User: The target is a thioredoxin from Actinomycetes, a small redox protein. The binder is an antibody Fv, numbered sequentially along each chain.

Target: MATQTLTQQNFDEVITGNDVVLVDFWASWCGPCRSFAPTFEASSEKHTDVVHGKVDTEAEQGLAAAANIRSIPTIMAFREGVLVFAQPGALPPAALEDLVTQVKGLDMDEVRKQIAEQASAAE

Starting design: VH: EVQLLESGGGLVQPGGSLRLSCAASGFTISEDDTSWVRQAPGKGLEWVSAIYVFRGRTYYADSVKGRFTISRDNSKNTLYLQMNSLRAEDTAVYYCAKDPDNNDYYAFWGQGTLVTVSS VL: DIVMTQSPDSLAVSLGERATINCKSSQSLYPVINLFKNLAWYQQKPGQPPKLLIYWAYYQESGVPDRFSGSGSGTDFTLTISSLQAEDVAVYYCQQSDESRDTFGQGTKVEIK

This is the structural model for those sequences.
Amino acid sequence: MATQTLTQQNFDEVITGNDVVLVDFWASWCGPCRSFAPTFEASSEKHTDVVHGKVDTEAEQGLAAAANIRSIPTIMAFREGVLVFAQPGALPPAALEDLVTQVKGLDMDEVRKQIAEQASAAE
Amino acid sequence: EVQLLESGGGLVQPGGSLRLSCAASGFTISEDDTSWVRQAPGKGLEWVSAIYVFRGRTYYADSVKGRFTISRDNSKNTLYLQMNSLRAEDTAVYYCAKDPDNNDYYAFWGQGTLVTVSS
Amino acid sequence: DIVMTQSPDSLAVSLGERATINCKSSQSLYPVINLFKNLAWYQQKPGQPPKLLIYWAYYQESGVPDRFSGSGSGTDFTLTISSLQAEDVAVYYCQQSDESRDTFGQGTKVEIK
């Protein structure tokens, strides 16, 4: 399954409509972004049950700002519509595989509990 | 192969200025994030500043903000650190560093250039 | 800023023995997935620049010997050298990378006993 272009118009729908979504925030002038693209594409062909979305930060400046993107590439992962991973930097293939495995293996009741506890502490 | 070469260090009086250079080869400086990290004699590492390719954003440690300016010259493939209002505590070896993945983990380092701030 | 505190400040270990270096952050390093913590380990020998050993708390940089491993979660992280070699005598630093601001631990000197 090939990668899917995400825009401000479809981002929320894709994130909430799928169990696991990985997002690569990129730009064509970014060296590590170009080097990472084959790894992300290969993952999309292997993990057909995982949506692999790409956000072109030049075309989607509003979405990049809303996602608080400070560096590219940035890789995000969503499980059941919940952001569970956000890191700057290209991933080597083994790390991307581990990310998929970890996201699929999450206990989302425990994740939602942890997020609620974190929000209470920040108050 | 990726190489980073710092220059421009030396002895300077407090309140003075220096401009450090980091000549890059083996990669295009406008396409990758780069940083300055310093080490005072006998002390640990201290991150100083970074310039990101994303929007050309610059970041500074609180200890240098307002005094130091990171920049680059893409035509020379060179990173700079303009250091103003220097203090004795700025005495250090200054390294430029690069991460090939833009994840702020520095796989490539120059050999460093010594800045000494002393009367 | 997040403060990174290493322990011990220095460590003497016999050749072939296990060396353990701890790093504690002043704040938990998010996001939720434990595997991908914003923490790295560096080795620095006298007169040389630092060398990246471990990134994302657990992953070995290319060319790093298998005896180096990282572990930890939340605020507490560990670098382990499973069988100390003579060439491993160095100062070791942990580093967090979060919100575009990096901080290093104060360093741990590893020596042969």

Where does it sit?

Expert: The heavy chain covers the target loops around W29–P32 and I69–I72, and reaches A90. The light chain lies mainly against the target's V84–Q87 strand and the helix bearing A95 and D98. All structures and binding effects here are computed and would need testing by experiment.

User: Heavy F54, in CDR-H2, packs against target T57 and I69–I72. What's the binding outcome of F54L?

Expert: No meaningful shift is predicted. Leucine loses target T57 and S71 but keeps I69, R70 and I72, which suggests that a smaller hydrophobic side chain can cover the essential part of this patch.

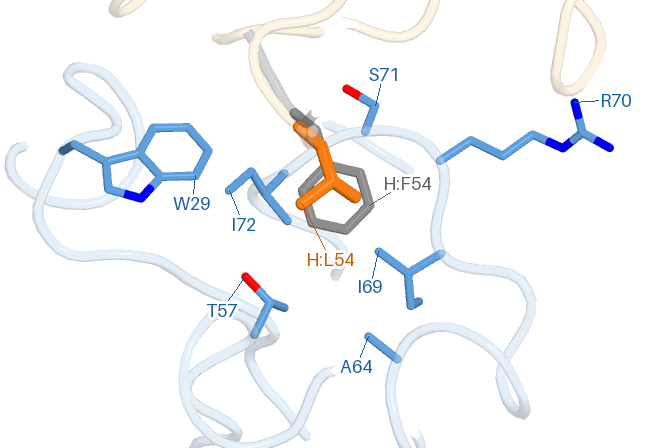
Heavy F54L near target T57 and I69–I72, with the old side chain gray, the new one orange and target residues blue. In every panel, a dashed line is a polar contact in that particular model; the discussion ignores those that don't recur across predictions.

User: Light I33, in CDR-L1, touches target V84, Q102, V103 and L106. After I33A, does the binder bind more or less avidly?

Expert: Apparently neither; predicted binding is unchanged. Alanine retains only target L106, so the larger side chain probably contributes little.

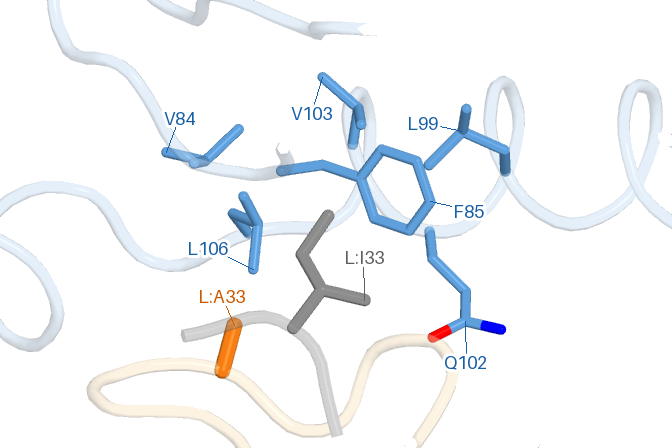
Light I33A beside target V84, Q102, V103 and L106.

User: Were the binder to carry light I33L at that same spot, how would it fare against the running best?

Expert: Likely on par. Leucine touches only target V84, another sign that this position is permissive.

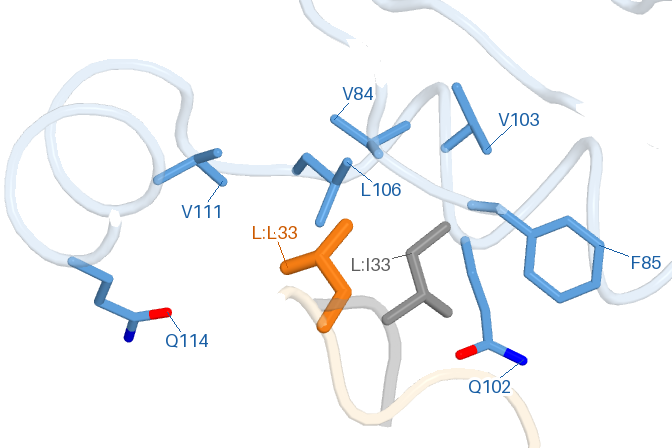
Light I33L with target V84, F85, Q102 and L106.

User: Heavy N102, in CDR-H3, rests on target P32 and hydrogen-bonds to the backbone of I72. Assess whether N102V damages binding.

Expert: It does; predicted binding suffers. Valine contacts target P32, I72 and P73 and makes a backbone hydrogen bond with G89, but its side chain cannot bond to I72. The extra packing probably fails to compensate for leaving that backbone group without its partner.

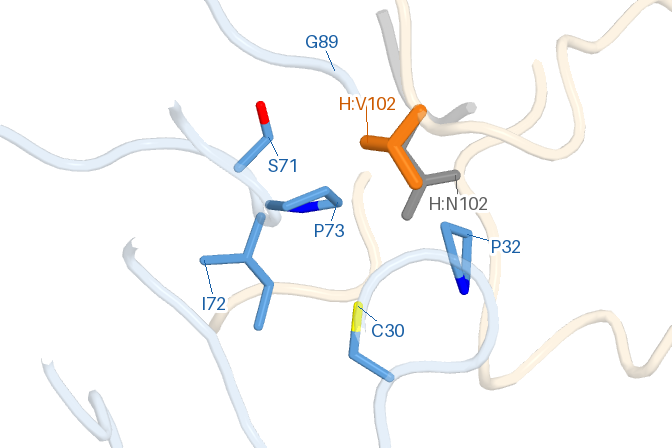
Heavy N102V among target P32, I72, P73 and G89.

User: Light E99, in CDR-L3, forms a salt bridge with target R70. What does E99L do to binding?

Expert: The predictions show no real shift. Leucine lies against target R70 and P88. Exposed salt bridges often contribute little because water competes for both charges, and the new packing may offset any loss.

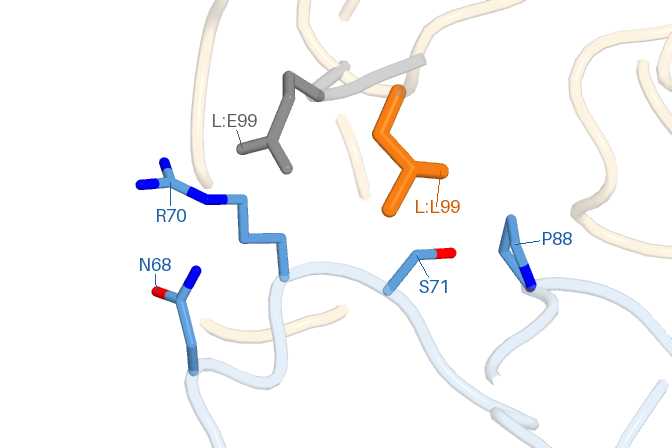
Light E99L near target R70 and P88.

User: Heavy E31, in CDR-H1, has a salt bridge to target R34 and a backbone hydrogen bond with G31. Light F36, in CDR-L1, contacts target F85, A95 and L99, and its backbone bonds to Q87. With heavy E31S/light F36L, is binding more or less avid?

Expert: Neither, according to the model. Serine only grazes target W29, G31 and P32, while leucine sits on F85 and L91. Both substitutions could be harmless, or their effects could cancel.

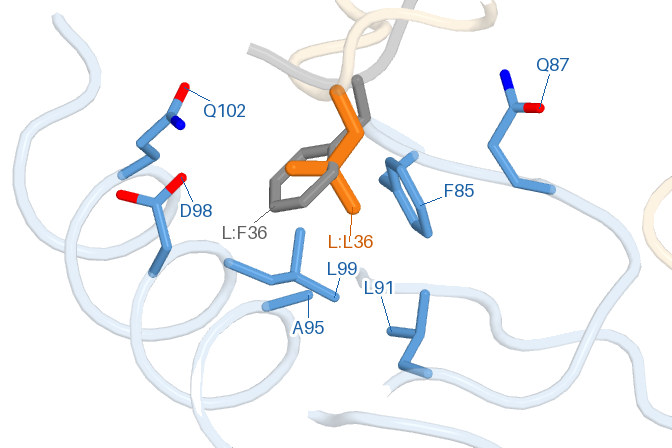
Light F36L among target F85, Q87, L91, A95 and L99.

User: Light Y59, in CDR-L2, touches target A95 and hydrogen-bonds to D98. Were it changed along with light F36, as F36W/Y59L, how would the variant compare?

Expert: Likely level with the running best. Tryptophan just brushes target Q87, and leucine touches A94 with no bond to D98. The contacts don't explain why these losses cost so little.

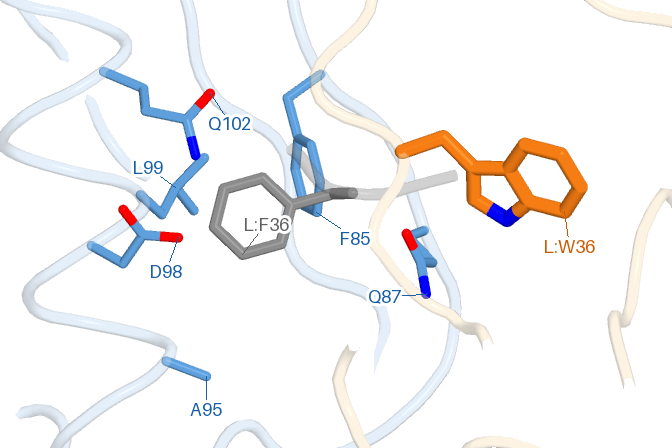
Light F36W near target F85, Q87, A95 and L99.

User: Heavy V53, in CDR-H2, packs against target W29, and light F36 still meets target F85, A95 and L99. Assess whether heavy V53A/light F36L damages binding.

Expert: It doesn't; predicted binding improves, and both substitutions enter the running best. Alanine still touches target W29, while leucine contacts F85, L91 and A95. Smaller hydrophobic side chains may let the loops settle more comfortably. Neither substitution appears alone, and the earlier F36L variant also carries heavy E31S, so the credit cannot be divided.

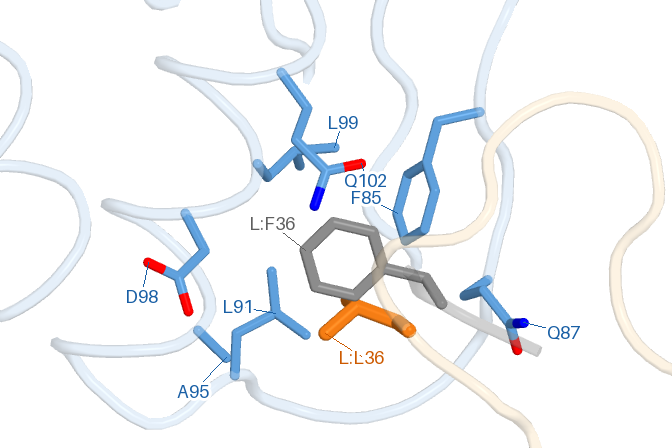
Light F36L beside target F85, L91, A95 and L99.

User: In this new running best, light N38 of CDR-L1 makes only glancing contact with target Q87. What's the outcome of N38H?

Expert: No appreciable change is expected. Histidine is just as loosely engaged with target Q87, so there is probably little to gain or lose.

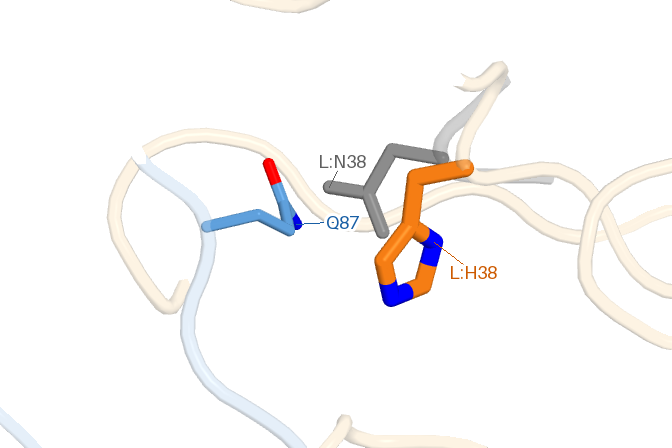
Light N38H next to target Q87.

User: Heavy F54 now contacts target W29, T57, I69, R70 and I72. After F54I, is binding more or less avid?

Expert: Less avid, the predictions suggest. Isoleucine keeps target W29, R70 and I72 but loses T57 and I69, and light E99 loses its salt bridge. Since leucine is tolerated and does reach target I69, the likely problem is shape: isoleucine branches right next to the backbone.

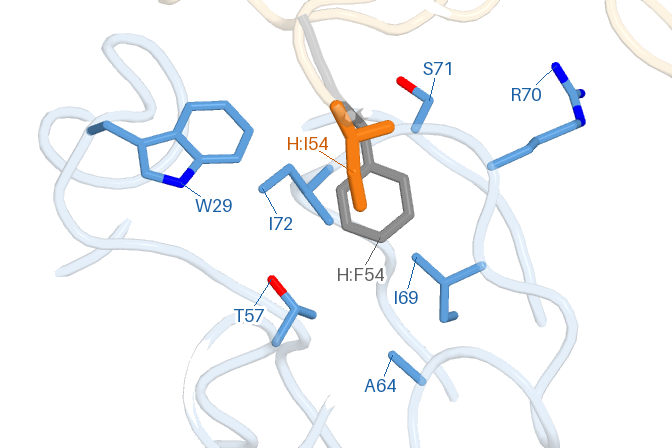
Heavy F54I near target W29, T57, I69, R70 and I72.

User: Light L36 sits on target F85, L91 and A95. How would a binder carrying L36I fare?

Expert: It is expected to match the running best. Isoleucine keeps only target F85, so this position seems less particular about shape than heavy 54.

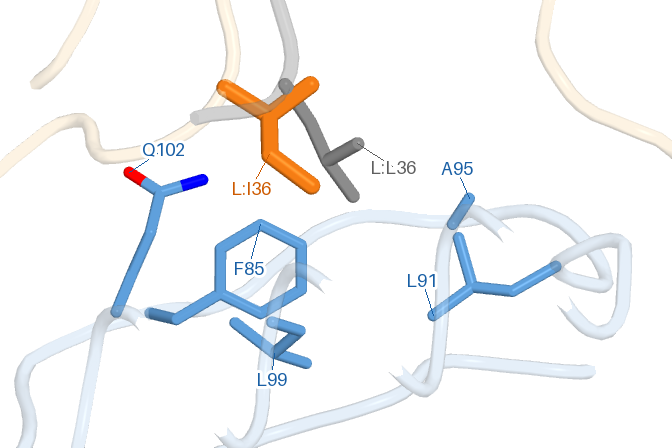
Light L36I with target F85, L91 and A95.

User: Heavy N103, in CDR-H3, only skims target P88, G89 and A90. Assess whether N103G harms binding.

Expert: It doesn't; modelled binding improves, and N103G joins the running best. Glycine hardly touches target P88 and G89, but neighboring heavy N102 gains a backbone hydrogen bond with G89. Glycine's flexibility may help the loop fit this stretch. That bond also appears in variants that don't improve, so it is unlikely to be the whole explanation.

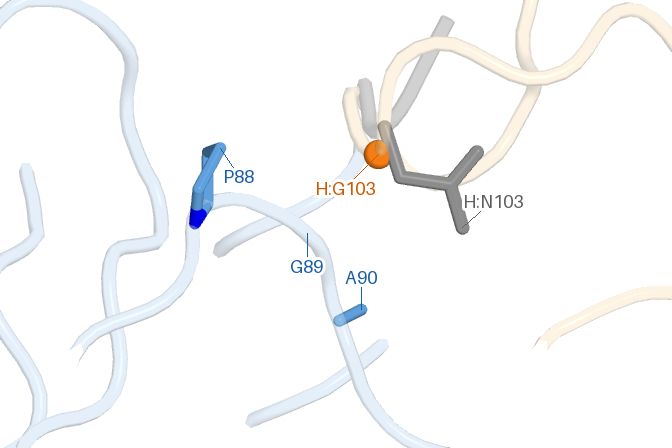
Heavy N103G alongside target P88, G89 and A90.

User: Heavy F54 here contacts target W29, T57 and I69–I72. What's the binding outcome of F54Y?

Expert: Essentially no shift is predicted. Tyrosine keeps all those contacts except target S71, and its hydroxyl finds no hydrogen-bond partner on the target. The ring probably does the same job in both residues.

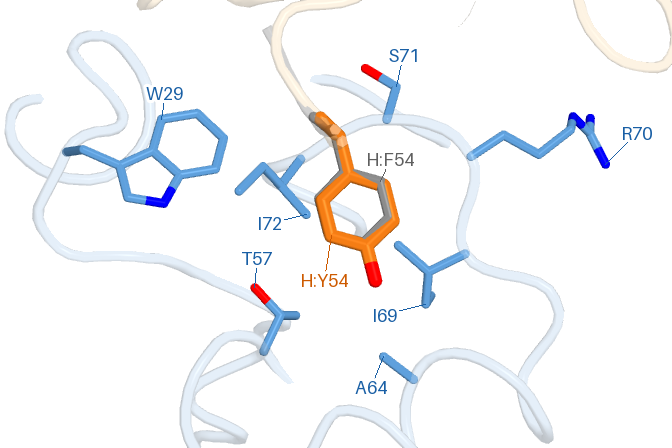
Heavy F54Y near target W29, T57 and I69–I72.

User: Heavy D32, in CDR-H1, lies against target P32. After D32Y, does the binder hold on more or less avidly?

Expert: More avidly in the model, so D32Y is carried forward. Tyrosine covers target G31 as well as P32. Aromatic rings pack well against proline and the flat backbone at glycine, and this small nonpolar surface probably suits a ring better than a charged carboxylate.

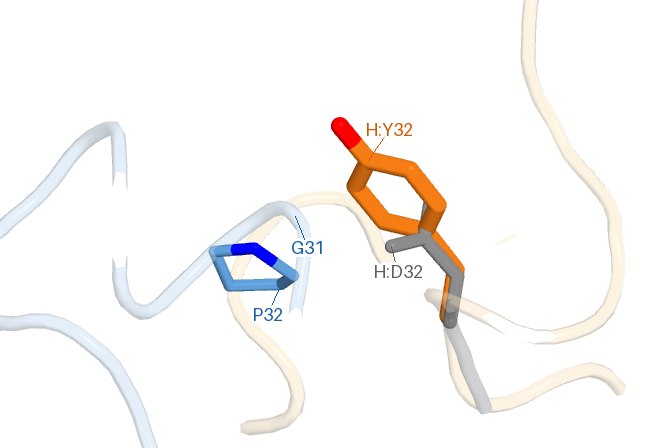
Heavy D32Y against target G31 and P32.

User: Light P31, in CDR-L1, now scarcely reaches target Q118. Were the binder to carry P31L, how would it compare?

Expert: Likely on par with the running best. Leucine contacts target L83, V84 and F85, and light W56 also picks up F85. The added packing brings no predicted gain, perhaps because the loop loses proline's rigidity.

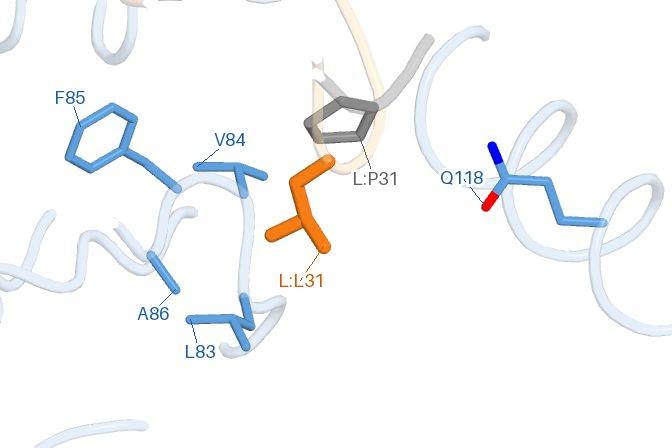
Light P31L near target L83, V84, F85 and Q118.

User: Which design is best overall?

Expert: The one combining heavy D32Y/V53A/N103G with light F36L. It is predicted to bind far better than the starting design, and its interface is modelled with confidence.

Final design: VH: EVQLLESGGGLVQPGGSLRLSCAASGFTISEYDTSWVRQAPGKGLEWVSAIYAFRGRTYYADSVKGRFTISRDNSKNTLYLQMNSLRAEDTAVYYCAKDPDNGDYYAFWGQGTLVTVSS VL: DIVMTQSPDSLAVSLGERATINCKSSQSLYPVINLLKNLAWYQQKPGQPPKLLIYWAYYQESGVPDRFSGSGSGTDFTLTISSLQAEDVAVYYCQQSDESRDTFGQGTKVEIK

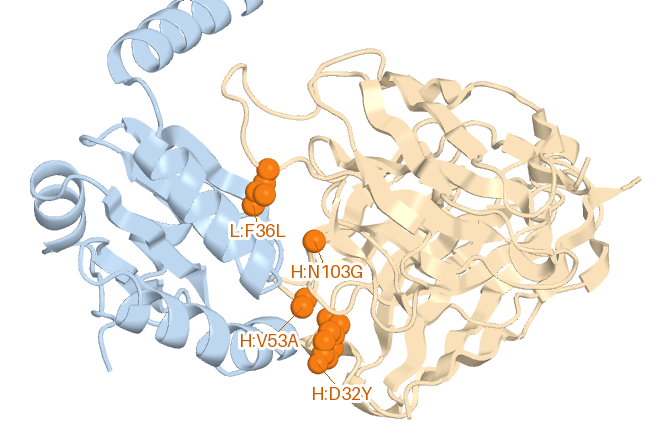
The whole final complex, with the target pale blue, the binder pale orange and side chains that differ from the start as orange spheres.

User: What does this target want from a binder?

Expert: The predictions favor a close fit from the heavy chain. They prefer tyrosine at heavy 32, over target G31 and P32. At heavy 54, phenylalanine, tyrosine or leucine can cover target I69, R70 and I72. Heavy 102 favors asparagine, which bonds to the target's I72 backbone, with glycine beside it at heavy 103. Alanine at heavy 53, against target W29, and leucine at light 36, against target F85, L91, A95 and L99, are supported as a pair.

Heavy D33, R57 and D101 hydrogen-bond to target S71, I69 and A90 respectively, and light W56 rests on target Q87 and L91, but their importance is untested. Light 31, 33, 38 and 99 tolerate the substitutions tried, with no predicted gain. The choices to avoid are isoleucine at heavy 54 and valine at heavy 102, both branched next to the backbone and both predicted to weaken binding.